# Antibody loop swaps against DNA topoisomerase III

The target was DNA topoisomerase III from Bacillota (bacterial and conjugative plasmid type), possibly a single domain of it.

Target: MFQTERVVIGKCPRCGESVYEGKKNYYCGNRACQFVMWKNDRFFEERGKAFTPKIAAALLKDGKAKVKGLRSMKTGKTYDGTVLLADTGGKYVNYRVEQRGKN

Starting Fv, numbered sequentially along each chain: VH: DVQLVESGGGLVQPGGSRKLSCAASGFTSNVPAIHWVRQAPEMGLEWVAYIYLGGRFSYYGDTVKGRFTISRDNPKNTLFLQMTSLRSEDTAMYYCARFGIEDGLLTYAMEYWGQGTSVTVSS VL: NIMLTQSPSSLAVSAGERVTMSCKSTQSLLYSFDGKNYLAWYQQKPGQSPKLLIYWASTRASGVPDRFTGSGSGTDFTLTINSVQPEDLAVYYCHQGVNGNTFGGGTKLEIK

All structures and binding effects described here were predicted by computation, not measured.

## CDR-H3 and the light-chain loops

Relative to the starting design, the first reference, heavy-chain Y108Q with light-chain V98D weakened the predicted association. Tyr108 had hydrogen-bonded to target Arg14 and lain against Gly90 and Lys91, whereas glutamine touched only Lys91. Asp98 kept valine's backbone bonds to target Lys91 and Tyr92, so the missing ring seemed the likelier cause.

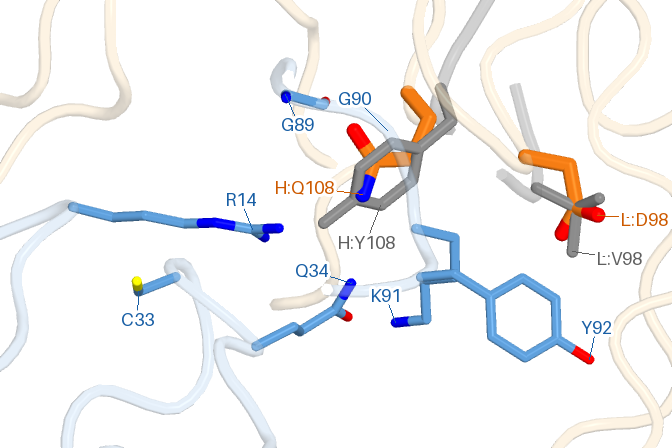
Heavy-chain Y108Q and light-chain V98D near target Arg14, Lys91 and Tyr92, with old side chains gray, new ones orange and target residues blue. Throughout, dashed lines are the polar contacts of just the one model drawn; the text counts only contacts that most of the models share.

Trial 2 combined heavy-chain L106S and Y108E with light-chain G100I: a worse predicted binder. Despite its opposite charge, Glu108 did not replace tyrosine's bond to target Arg14. Ser106 kept the backbone bond to Gln34, and Ile100, like glycine, only grazed Thr88 and Gly90. The pose also shifted, costing heavy-chain Tyr50 and Arg56 some contacts.

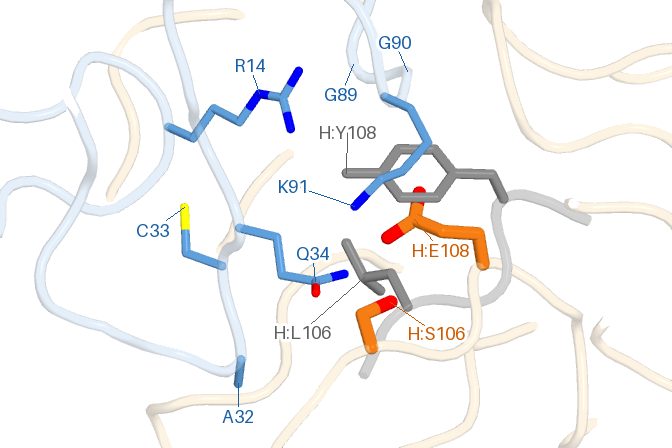
Heavy-chain Y108E and L106S near target Arg14, Gln34 and Lys91.

Light-chain Y38H with G100V made predicted binding far weaker. Tyr38 had rested against target Lys91, and Gly100 had sat close to Thr88 and Gly90. The variant could not be placed reliably, so its contacts offered no explanation.

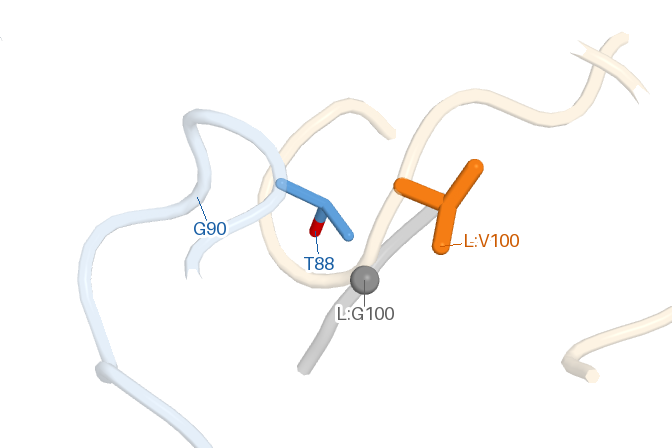
Light-chain G100V beside target Thr88 and Gly90.

In the variant with heavy-chain L106I and light-chain F33Y and V98Y, the modelled interaction was strengthened. Tyr33 kept phenylalanine's contact with target Trp38 and added a hydrogen bond to Asn40, plausibly a benefit of its hydroxyl. Ile106 and Tyr98 preserved their predecessors' contacts. No swap was isolated, and all three entered the reference.

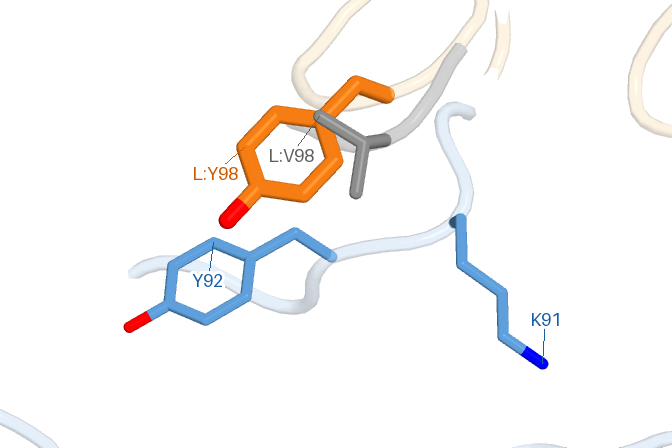
Light-chain V98Y beside target Lys91 and Tyr92.

## CDR-H2 and accompanying light-chain swaps

There was reason to expect weaker binding from heavy-chain Y52L and R56Y with light-chain G100S. Leu52 still touched target Arg14 but could not hydrogen-bond to it as tyrosine had. Arg56 had bonded to the backbone of Leu60 and Lys61, while Tyr56 found no stable partner. Ser100 retained the backbone bond to Thr88, which pointed suspicion at the heavy-chain losses.

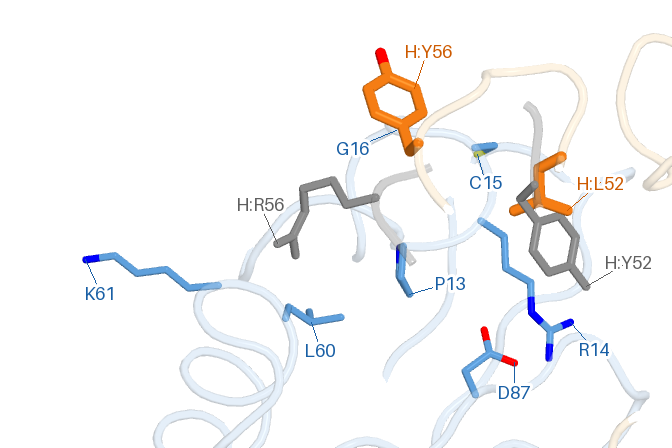
Heavy-chain Y52L and R56Y near target Arg14, Leu60 and Lys61.

Against the reference, heavy-chain R56M and Y59K with light-chain Y98W weakened the computed association. Methionine lacked arginine's donors for the target's Leu60 and Lys61 backbone, and Lys59 gave up tyrosine's contact with Thr88. Light-chain Tyr33 also lost its Asn40 bond. Trp98 added packing against Lys91, and other heavy-chain contacts formed, apparently without compensating.

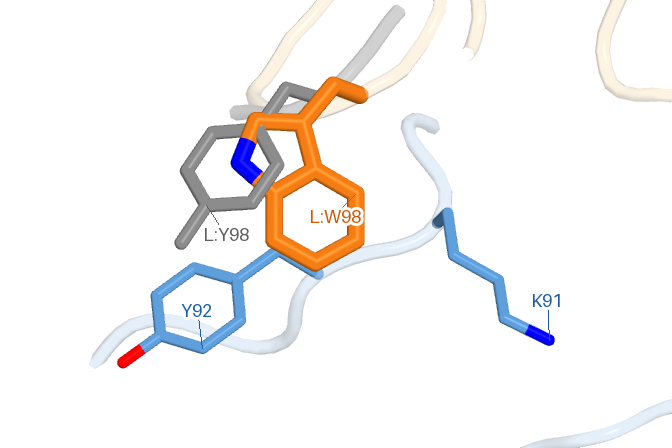
Light-chain Y98W beside target Lys91 and Tyr92.

Trial 7 brought heavy-chain Y52W and Y59Q with light-chain Y33N: a worse binder in the model. Trp52 lay against target Arg14 and Gly89 but lost the Arg14 hydrogen bond. Gln59 traded Thr88 packing for a bond to the Asp87 backbone. Asn33 still touched Trp38 but no longer bonded to Asn40, perhaps being too short.

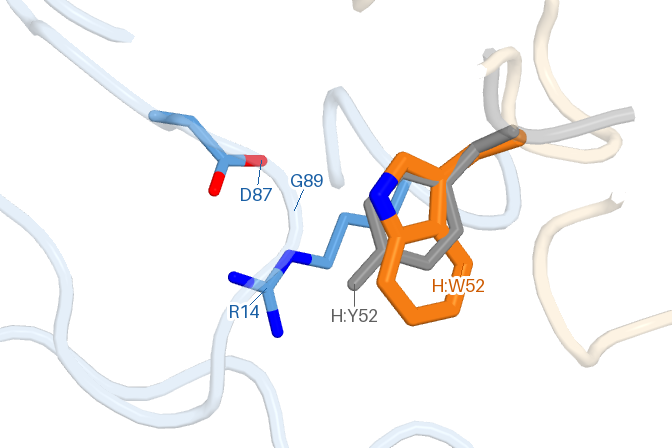
Heavy-chain Y52W near target Arg14, Asp87 and Gly89.

## Around CDR-L1 and CDR-L3

Light-chain Y31H with G97A made predicted binding weaker. Tyr31 had hydrogen-bonded to target Trp38 and nestled against Lys91 and Tyr92, while the smaller histidine kept only the Lys91 contact. Ala97 preserved the backbone bond to Lys91, so the loss of reach at position 31 was the more plausible cause.

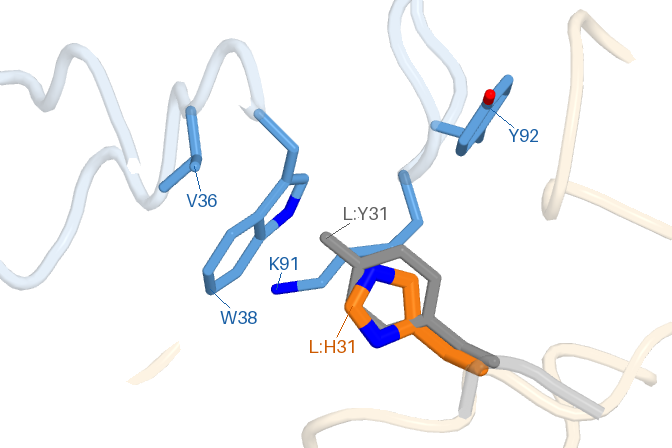
Light-chain Y31H near target Trp38, Lys91 and Tyr92.

With heavy-chain G54W and light-chain D34E and N99R, the modelled interaction was greatly weakened. Asn99 had hydrogen-bonded to target Thr88 and Asn94, while Gly54 and Asp34 had only brushed Arg14 and Lys91, respectively. Every replacement was larger, so crowding was possible, but there was no trustworthy pose to check.

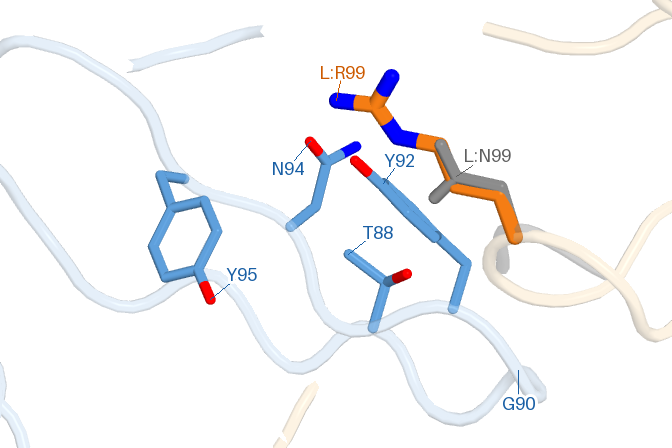
Light-chain N99R, laid onto the earlier design's pose, near target Thr88 and Asn94.

Heavy-chain I106L and Y108D with light-chain Y33H were expected to make binding much weaker. Asp108 bonded to the target's Lys91 backbone but lost tyrosine's link to Arg14. His33 kept the Trp38 contact without the Asn40 bond. Leu106 exchanged a backbone bond to Gln34 for packing along Ala32 to Gln34. The lost tyrosines may both have mattered, since leucine at 106 was simply the starting residue.

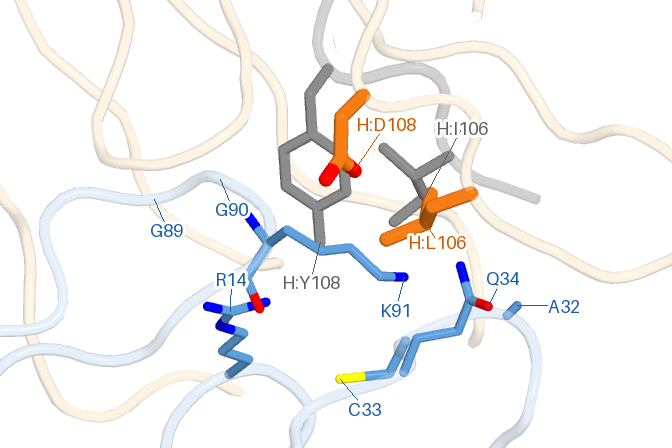
Heavy-chain Y108D and I106L near target Arg14, Gln34 and Lys91.

Relative to the reference, light-chain G97S with N101Y strengthened the predicted association. Asn101 had been only marginally in contact, whereas tyrosine covered target Gly89 and Gly90 and hydrogen-bonded to the Gly89 backbone. Glycines leave the main chain exposed, which probably suited a flat ring. Ser97 kept the Lys91 backbone bond, and heavy-chain contacts rearranged, with Tyr108 gaining a bond to the Cys33 backbone. Both swaps were carried forward.

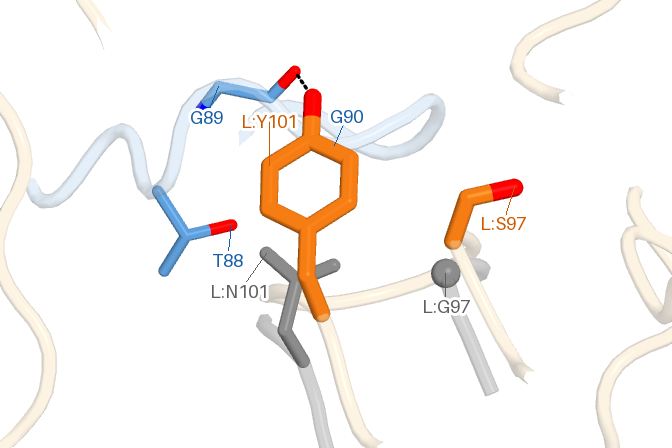
Light-chain N101Y and G97S near target Thr88, Gly89 and Gly90.

## The heavy-chain loops

Trial 12 joined heavy-chain Y50W and R56W with light-chain Y33V: a worse predicted binder. Trp50 extended tyrosine's Gly89 contact to target Arg14 and Thr88, and Trp56 touched Gly16 where arginine had by then been loosely engaged. However, Val33 could not bond to Asn40, and light-chain Tyr31 slipped off Tyr92. Those losses may have outweighed the added packing.

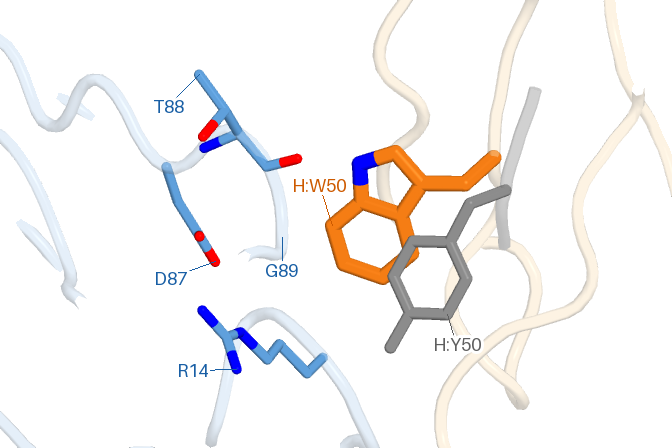
Heavy-chain Y50W near target Arg14, Thr88 and Gly89.

Heavy-chain R56K with Y108K made computed binding weaker. Position 56 had little contact before or after. Lys108 stayed against target Gly90 and Lys91 and bonded to the Gly89 backbone, but lost the bonds to Arg14 and Cys33. Its positive charge near Arg14 probably added repulsion.

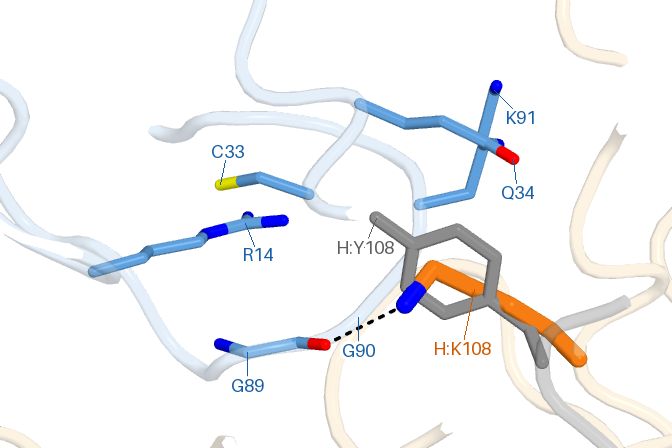
Heavy-chain Y108K near target Arg14, Cys33, Gly89 and Lys91.

In the heavy-chain I34V, Y50L and L105K variant, the predicted interaction was strengthened. Position 34 made no lasting contact either way, and Leu50 kept the contact with target Gly89. Lys105 added packing against Arg31 to leucine's Gln34 contact, despite the like charges. Heavy-chain Tyr52 left Cys15 and Cys33 to bond with the Gly89 backbone, Gly104 gained a backbone bond to Ala32, and Ile106 lost its bond to Gln34. This resettling may have helped, though no single swap could be credited. The variant became the reference.

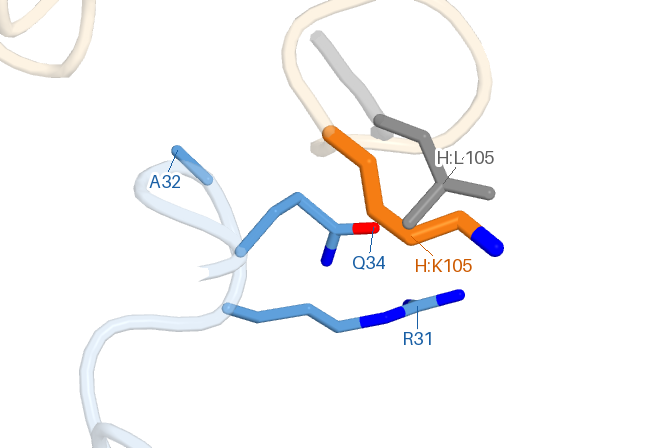
Heavy-chain L105K near target Arg31, Ala32 and Gln34.

Heavy-chain F57N with Y108L was expected to leave binding about the same. Leu108 kept the packing on target Gly90 and Lys91 but lost the Arg14 and Cys33 bonds, and CDR-H3 lost its backbone bonds to Ala32. Asn57 added hydrogen bonds to Pro13, which phenylalanine had only leaned on, possibly offsetting those losses. The reference stayed unchanged.

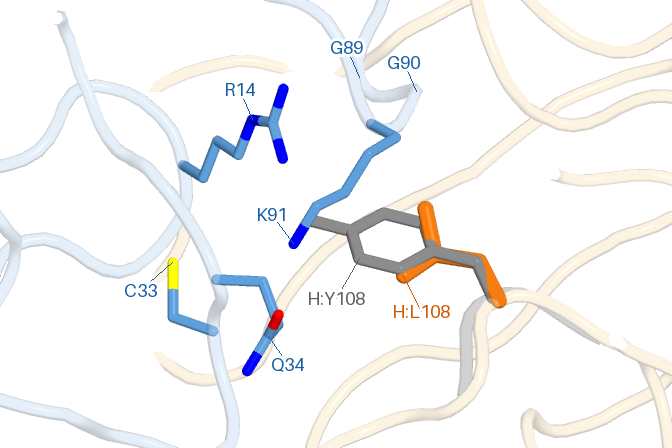
Heavy-chain Y108L near target Arg14, Cys33, Gly90 and Lys91.

Compared with the reference, heavy-chain G55L, R56S and Y108V weakened the modelled association. Gly55 and Arg56 had made backbone bonds to target Arg14 and Pro13, with Arg56 also reaching Leu60. Leu55 touched only Gly16, and Ser56 disengaged. Valine, apparently too short to fill tyrosine's place, just grazed Lys91.

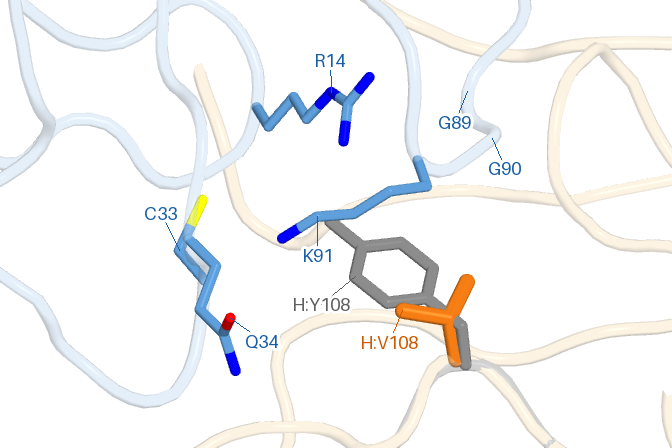
Heavy-chain Y108V near target Arg14, Gly90 and Lys91.

Trial 17 paired heavy-chain K105R with light-chain Y101V: a worse binder by prediction. Arg105 kept the contact with target Gln34 but left Arg31. Val101 still touched Gly89 but lost the bond to its backbone and the Gly90 packing, consistent with a role for the tyrosine. CDR-H2 contacts also reshuffled around Asp87 to Gly89.

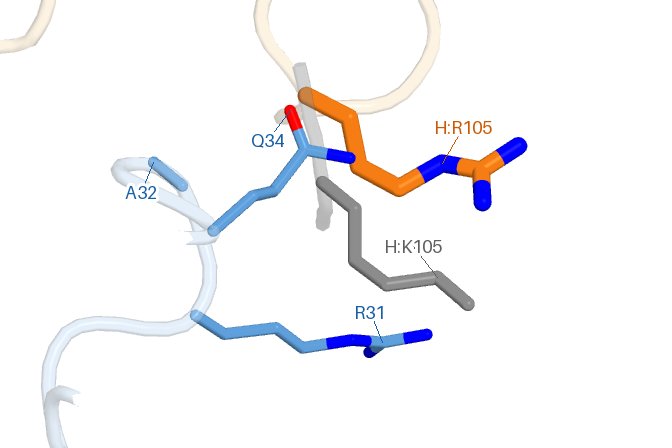
Heavy-chain K105R near target Arg31, Ala32 and Gln34.

## The whole interface

The best design came from trial 14 and was predicted to bind far better than the start, with a confidently modelled interface. It carried heavy-chain I34V, Y50L, L105K and L106I, and light-chain F33Y, G97S, V98Y and N101Y.

Final Fv: VH: DVQLVESGGGLVQPGGSRKLSCAASGFTSNVPAVHWVRQAPEMGLEWVALIYLGGRFSYYGDTVKGRFTISRDNPKNTLFLQMTSLRSEDTAMYYCARFGIEDGKITYAMEYWGQGTSVTVSS VL: NIMLTQSPSSLAVSAGERVTMSCKSTQSLLYSYDGKNYLAWYQQKPGQSPKLLIYWASTRASGVPDRFTGSGSGTDFTLTINSVQPEDLAVYYCHQSYNGYTFGGGTKLEIK

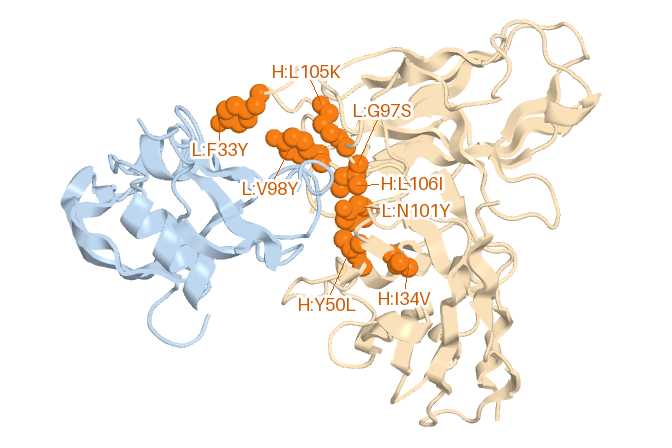
The final complex, with the target pale blue, the binder pale orange and side chains that differ from the start as orange spheres.

Because swaps always came in groups, the preferences at individual positions remained inferences. The predictions favored tyrosines that could both pack and hydrogen-bond: light-chain Tyr31 and Tyr33 around target Trp38 and Asn40, light-chain Tyr101 and heavy-chain Tyr52 at Gly89, and heavy-chain Tyr108 between Arg14 and Lys91. They also favored retaining heavy-chain Arg56 for its reach to Leu60, and a small polar light-chain Asn99 beside Thr88 and Asn94.

Backbone bonds carried much of the rest, joining light-chain 97 and 98 to target Lys91 and Tyr92, CDR-H3 to Ala32, and CDR-H2 to Pro13 and Arg14. Those at light-chain 97 and 98 survived varied side chains.

The predictions argued against charged or short residues at heavy-chain 108, where only leucine, accompanied by Asn57, held level. They also disfavored giving up the Asn40 bond from light-chain 33 and, more tentatively, enlarging the glycines at heavy-chain 54 and 55 or light-chain 100.